Redesigning a minibinder against a bacterial phosphoserine phosphatase

The target was a bacterial phosphoserine phosphatase: MGAAAFFDVDFTLISESSMRLYVKYMIPRGEFSRWDLVRGSYYTARYKLGLLDFENMADRATERYAGQPERHMIDLCRQWFEEMVVHYIYPEARELIERHRGQGDALCLLSAATHYLLEPMARHLHIPRYYGNRLEVKDGLFTGRMMRPLCYGAGKLHYAELLARELGVSLKDCAYYSDSITDLPVLAAFGQPVAVNPDRLLARQAKSRGWPILRFSRGGTS

The starting binder was: MKLTKEELEKFDDASVERAFQLIAEMYELAESDEDDAYERIIETDKELESHIKEASKILKENE

Computed backbone of the complex, before any changes:
């Protein structure tokens, strides 16, 4: 019955914010301070509350990379995934993905995370298609900006539709898994929306709309 | 404001700790069913934003 399954990443497939994990990984490397972890944690809190100005945060978070080689970020994020992020993937998320694969569904990641995380995650999970946020690159160097439209909230719908066209399917025949009220307009466009460990606002909407709610319990320590 | 190195480190440590306390409150409120949770969220968010701005200003003045 389903044609494809689309998965958010932060707090859906993994038990944490990828932004916070990246900052934690980079502090011992001397690139970030405890104040960067404060800011990342604050943005994560605002995200869970539906209060995050993602466009403003995205621009500020990427400015620091202006002039740096994209290749370094690619290599670093592959290492970061293998050493840290992989351990935050919910076992229940792995089972869910394998269930869809066994049903013959196409698999896609659809996330506000950058492609630098999504590429190694997609490879690890054997999910061949994904869209997330991309940092602008000129001549192999970051410009300090993110490419538009941003893959966040309603903007994810643009990328969901691109993936559906590539697959030759309708979103009305597809499942989407997400944890956040910010994805409500995207979830509403899918025929099989599913709330995963939803924030309070999404949980209320899911109950009101009769959407399934999944609870993944192995989250690790905070 | 001008601080000694020791005073600056203590200020920095205390300021980081206070910021995480406020963040923890926001996480708690995100899971709360209480009727005043939204008002508390807005209040805590404003306090945290103000705290980060003020701490950053003092730390920058002492670089």
């Amino acid at each position: 019955m389903g044609a494809a399954a689309f998965f958010d990443v932060d707090f859906t497939l993994i038990s944490e914010s990828s932004m916070r994990l990246y900052v934690k990984y980079m502090i011992p490397r001397g690139e970030f301070s405890r104040w960067d972890l404060v800011r990342g944690s604050y943005y994560t809190a605002r995200y869970k509350l539906g209060l995050l100005d993602f466009e403003n945060m995205a621009d500020r978070a990427t400015e620091r990379y202006a002039g740096q080689p994209e290749r370094h970020m690619i290599d670093l994020c592959r290492q970061w995934f293998e050493e840290m992020v992989v351990h935050y993937i919910y076992p229940e998320a792995r089972e869910l993905i394998e269930r869809h694969r066994g049903q013959g569904d196409a698999l896609c990641l659809l996330s506000a995370a950058t492609h630098y995380l999504l590429e190694p995650m997609a490879r690890h999970l054997h999910i061949p298609r994904y869209y997330g946020n991309r940092l602008e690159v000129k001549d192999g160097l970051f410009t300090g900006r993110m490419m538009r439209p941003l893959c966040y909230g309603a903007g994810k719908l643009h990328y969901a539709e691109l993936l559906a066209r590539e697959l030759g399917v309708s979103l009305k025949d597809c499942a989407y898994y997400s944890d956040s009220i910010t994805d409500l307009p995207v979830l509403a466009a899918f025929g099989q929306p599913v709330a995963v460990n939803p924030d309070r606002l999404l949980a209320r909407q899911a109950k009101s709309r009769g959407w399934p709610i999944l609870r993944f319990s192995r989250g690790g320590t905070s | 404001m001008k601080l000694t190195k020791e005073e600056l480190e203590k200020f920095d440590d205390a300021s980081v700790e206070r910021a995480f306390q406020l963040i923890a409150e926001m996480y708690e409120l995100a899971e709360s069913d209480e009727d005043d949770a939204y008002e508390r969220i807005i209040e805590t968010d404003k306090e945290l934003e103000s705290h980060i701005k003020e701490a950053s200003k003092i730390l920058k003045e002492n670089e």

Every structure and binding outcome here was predicted, and none was measured.

The first candidate, M26->Y in the binder's first helix, was a predicted regression from the running best, then the starting design. Methionine had rested against target Y42, A45 and L49. Tyrosine kept these and reached R46 and L51, but binder D45 lost a backbone hydrogen bond with target Y42. The rigid ring may have fitted less comfortably than a flexible chain.

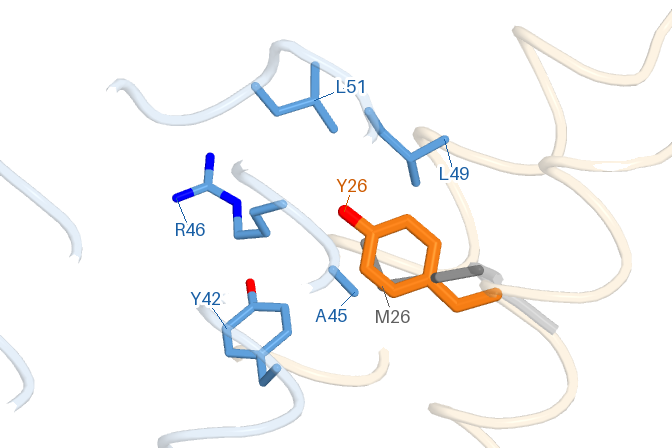
M26->Y beside target Y42, A45, R46, L49 and L51, with the old side chain gray, the new one orange and target residues blue. Each close-up shows one of several predicted models, with close polar atoms joined by dashes; the description keeps to bonds found in a majority of the models.

With M26->E, the modelled grip was about as tight as before. Of methionine's partners, glutamate kept only target L49, while binder D45 gained contact with target R46 and L51. This position seemed to tolerate a slender side chain, even a charged one, better than a ring. Methionine stayed.

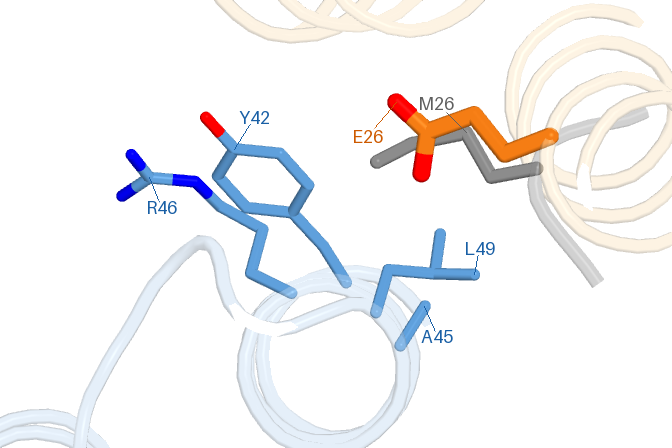
M26->E beside target Y42, A45, R46 and L49.

D12->E + D45->E was predicted to be on par with the running best. In the first helix, E12 gave up aspartate's salt bridge to target R34 and hydrogen bond to W35. In the second, E45 kept a hydrogen bond to target Y42 and the salt bridge to R46, and reached L51. Gains and losses may have cancelled, and neither substitution was kept.

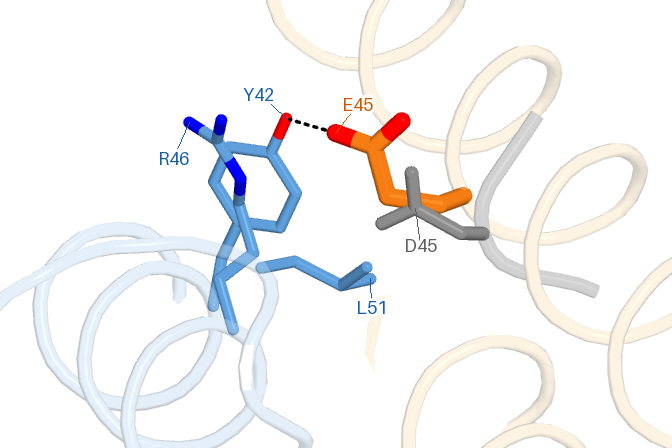
D45->E beside target Y42, R46 and L51.

Y27->T + I52->E was a large predicted regression. In the first helix, threonine only grazed target A45, where tyrosine had covered A45 and K48. In the second, glutamate traded isoleucine's contacts with target V38 and Y42 for contact with W35 and a salt bridge to R39. Lost nonpolar packing probably outweighed the new charge pair, though either substitution could have been responsible.

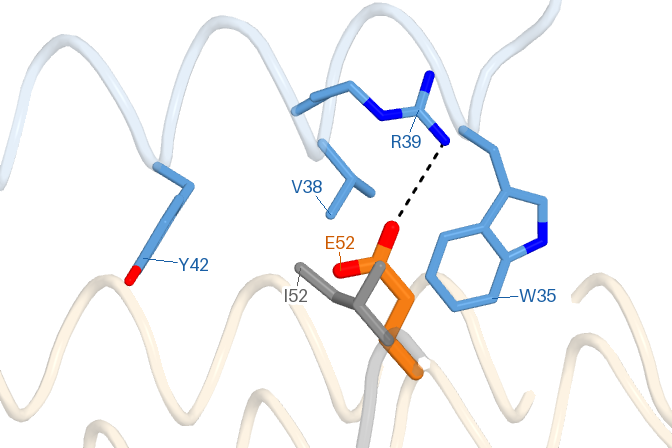
I52->E beside target W35, V38, R39 and Y42.

The S15->K candidate's computed grip was neither tighter nor looser. Lysine lay against target W35 from the first helix, as serine had, and its charge found no partner. Elsewhere, binder D45 gained contact with target R46 and L51, while binder A30 and I41 left target L49. Serine stayed.

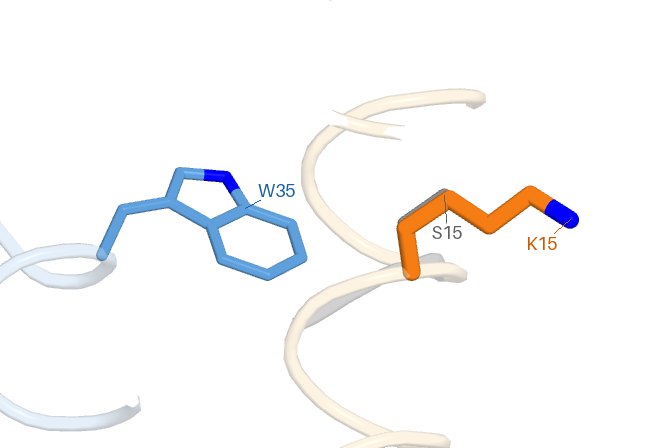
S15->K beside target W35.

Y27->P was expected to bind more loosely than the running best. Tyrosine's contacts with target A45 and K48 disappeared, and proline made no lasting ones of its own. Proline also lacks the amide hydrogen that a helix uses for hydrogen bonding, so it may have disturbed the backbone as well as removing the ring.

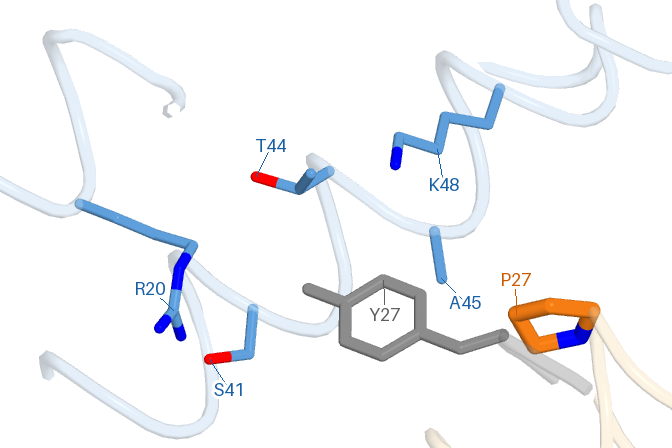
Y27->P beside target S41, T44, A45 and K48.

I42->Y, in the binder's second helix, was a predicted improvement and became the running best. Isoleucine had touched target L51, whereas tyrosine had no persistent partner on the target. Binder D45 gained contact with target R46 and L51, and binder A30 and I41 left target L49. The same shifts had accompanied S15->K without benefit, so the contacts did not explain the gain.

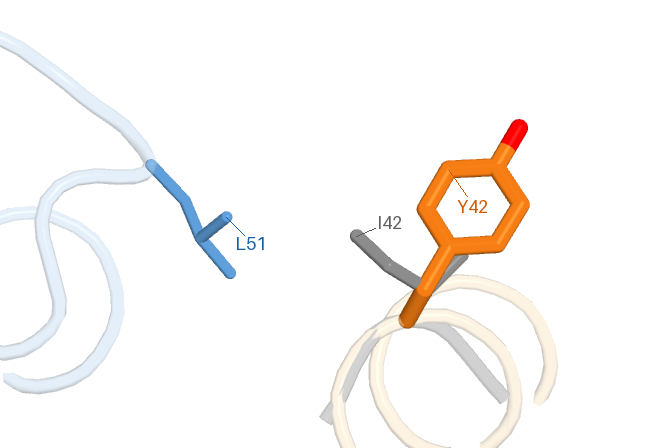
I42->Y beside target L51.

With D45->I, the modelled grip was much looser. Aspartate had hydrogen-bonded to target Y42, formed a salt bridge with R46 and touched L51. Isoleucine kept only a nonpolar contact with target Y42. Since glutamate had been tolerated here in an earlier pair, the likely requirement was a carboxylate that could serve both the tyrosine and the arginine.

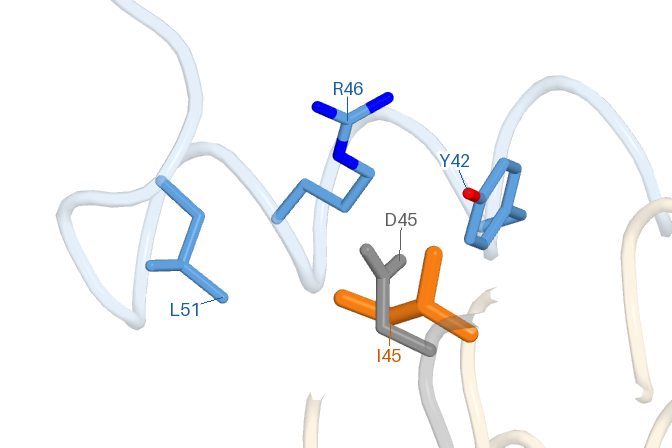
D45->I beside target Y42, R46 and L51.

Y27->F + Y38->D was predicted to bind more tightly and became the running best, with I42->Y carried along. In the preceding model, binder Y27 had touched just target A45, while phenylalanine lay across T44, A45 and K48. In the second helix, binder Y38 had lacked a regular partner, while aspartate formed a salt bridge with R200 in a target loop. A better-seated ring and a new charge pair were both plausible contributors, but neither was tested alone.

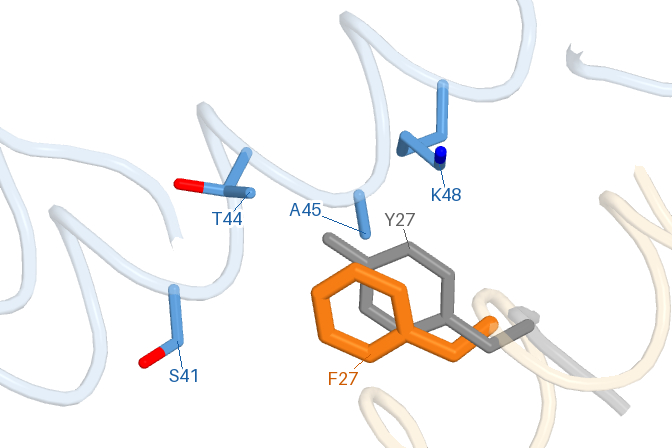
Y27->F beside target S41, T44, A45 and K48, with the old binder laid onto the new pose.

L48->F + L59->T, both in the second helix, was a predicted regression. Phenylalanine kept leucine's contact with target Y42 and added V38, but binder I52 lost both of those partners. Threonine gave up leucine's contact with target W35. The ring may have crowded its neighbour, or the smaller polar residue may have left the tryptophan poorly covered.

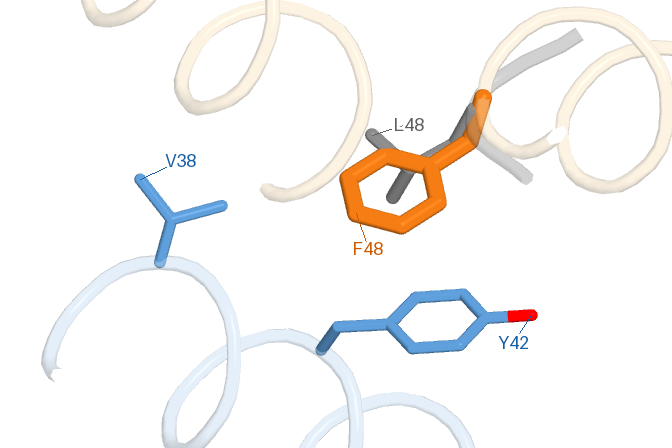
L48->F beside target V38 and Y42.

The A30->W + S56->Q candidate's computed grip was far looser. In the first helix, alanine had nestled against target K48 and L49 and made a backbone-to-backbone hydrogen bond with R200. Tryptophan kept only L49, and binder I23 and M26 also lost contacts. In the second helix, glutamine reached target W35 and hydrogen-bonded to R39, where serine had been unengaged. Bulk at position 30 may have hindered a close approach, though the pair left that unproven.

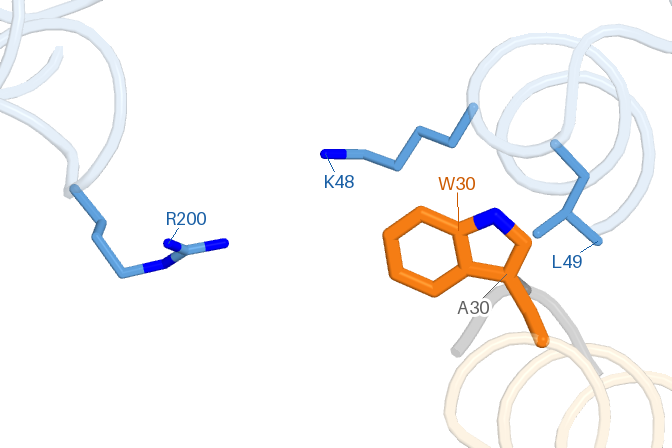
A30->W beside target K48, L49 and R200.

D13->W was expected to bind much more weakly than the running best. Tryptophan still lay against target R34 from the first helix, but aspartate's salt bridge was gone, and no other contact changed. This pointed fairly directly to a need for negative charge beside that arginine.

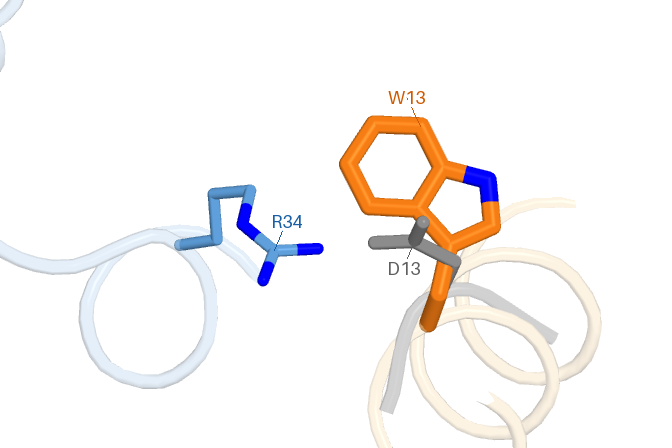
D13->W beside target R34.

F20->W + D45->E was a large predicted regression. In the first helix, tryptophan kept phenylalanine's contacts with target L37 and V38 and added S41, while E45 preserved aspartate's interactions with target Y42 and R46. However, binder V16 left target R34, and binder I52 left target V38 and Y42. The earlier tolerance of E45 made the larger ring the likelier cause, although that was in a different background.

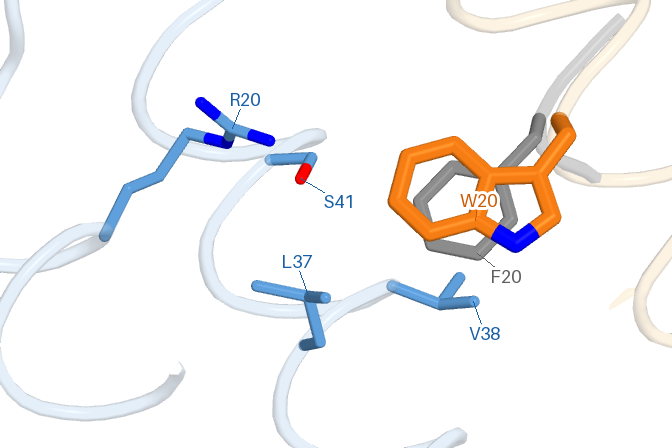
F20->W beside target L37, V38 and S41.

With D12->N + S32->Y, the modelled grip was looser than before. Neutral asparagine kept the hydrogen bond to target W35 but lost the salt bridge to R34. In the binder's loop, tyrosine lost serine's faint contact with target R200, and binder A30 and D38 also lost their bonds to that arginine. Disruption at either arginine could have accounted for the decline.

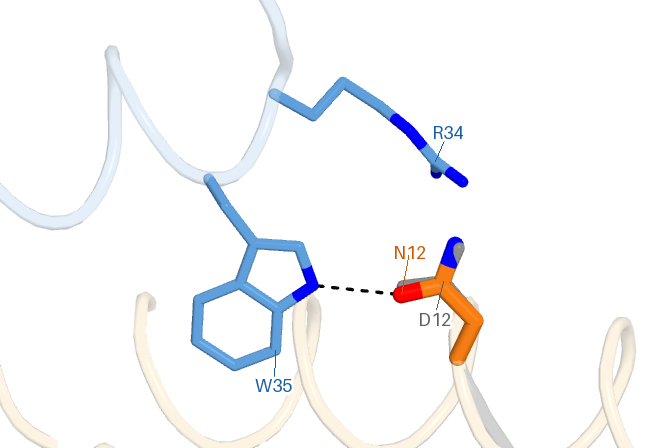
D12->N beside target R34 and W35.

D12->Q + D38->Y was predicted to bind far more loosely than the running best. Glutamine merely brushed target R34 and W35, without aspartate's salt bridge or hydrogen bond. The restored binder Y38 grazed target L51 and lost the salt bridge to R200. Removing both charges probably mattered, but their shares could not be separated.

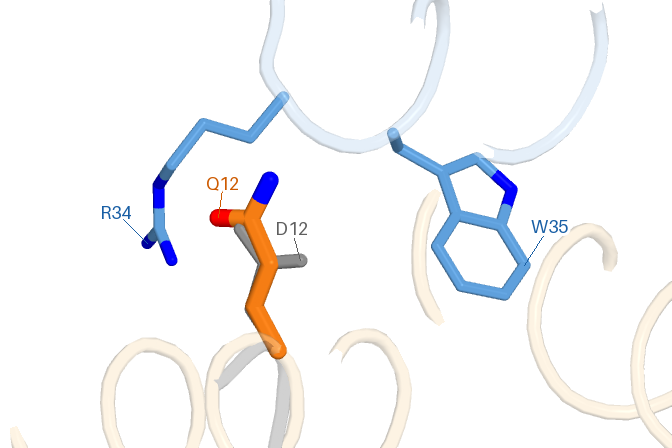
D12->Q beside target R34 and W35, with the old binder laid onto the new pose.

The best design overall carried Y27->F + Y38->D + I42->Y. It was predicted to bind far better than the start, with a confidently modelled interface: MKLTKEELEKFDDASVERAFQLIAEMFELAESDEDDADERIYETDKELESHIKEASKILKENE

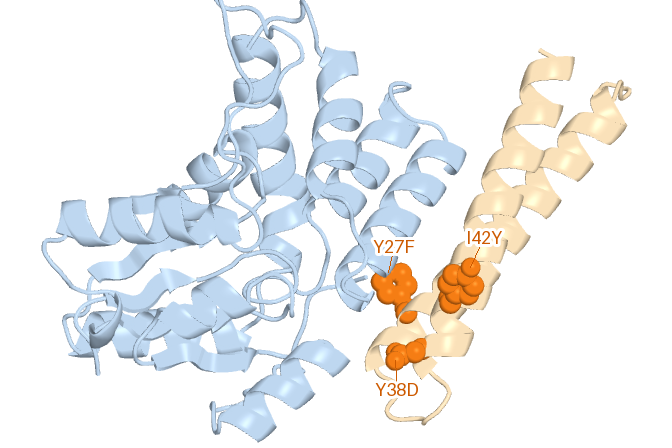
The final complex, with the target pale blue, the binder pale orange and side chains that differ from the start as orange spheres.

The predictions favored a binder that covered the target's helical face from W35 to L49 with mostly nonpolar side chains. Binder V16, A19, F20, I23, M26, F27 and A30 did this from the first helix, and I41, L48, I52, A55 and L59 from the second. An aromatic ring suited position 27, and tyrosine was favored at binder position 42 for reasons the contacts did not reveal. Positions 15 and 26 allowed some variation.

Around that core, the predictions favored acidic residues facing the target's arginines. The clearest cases were binder D13 with target R34, and binder D45 with target R46 and Y42. Binder D12 with target R34 and D38 with target R200 were supported only by paired substitutions, and E12 had lost its salt bridge without a net penalty.

The changes to avoid were replacing those acids with uncharged residues, putting proline at binder position 27 and putting tyrosine at 26. On evidence from pairs alone, so were added bulk at 20, 30, 32 or 48 and polar replacements at 52 or 59. Touching more of the target did not by itself improve predicted binding.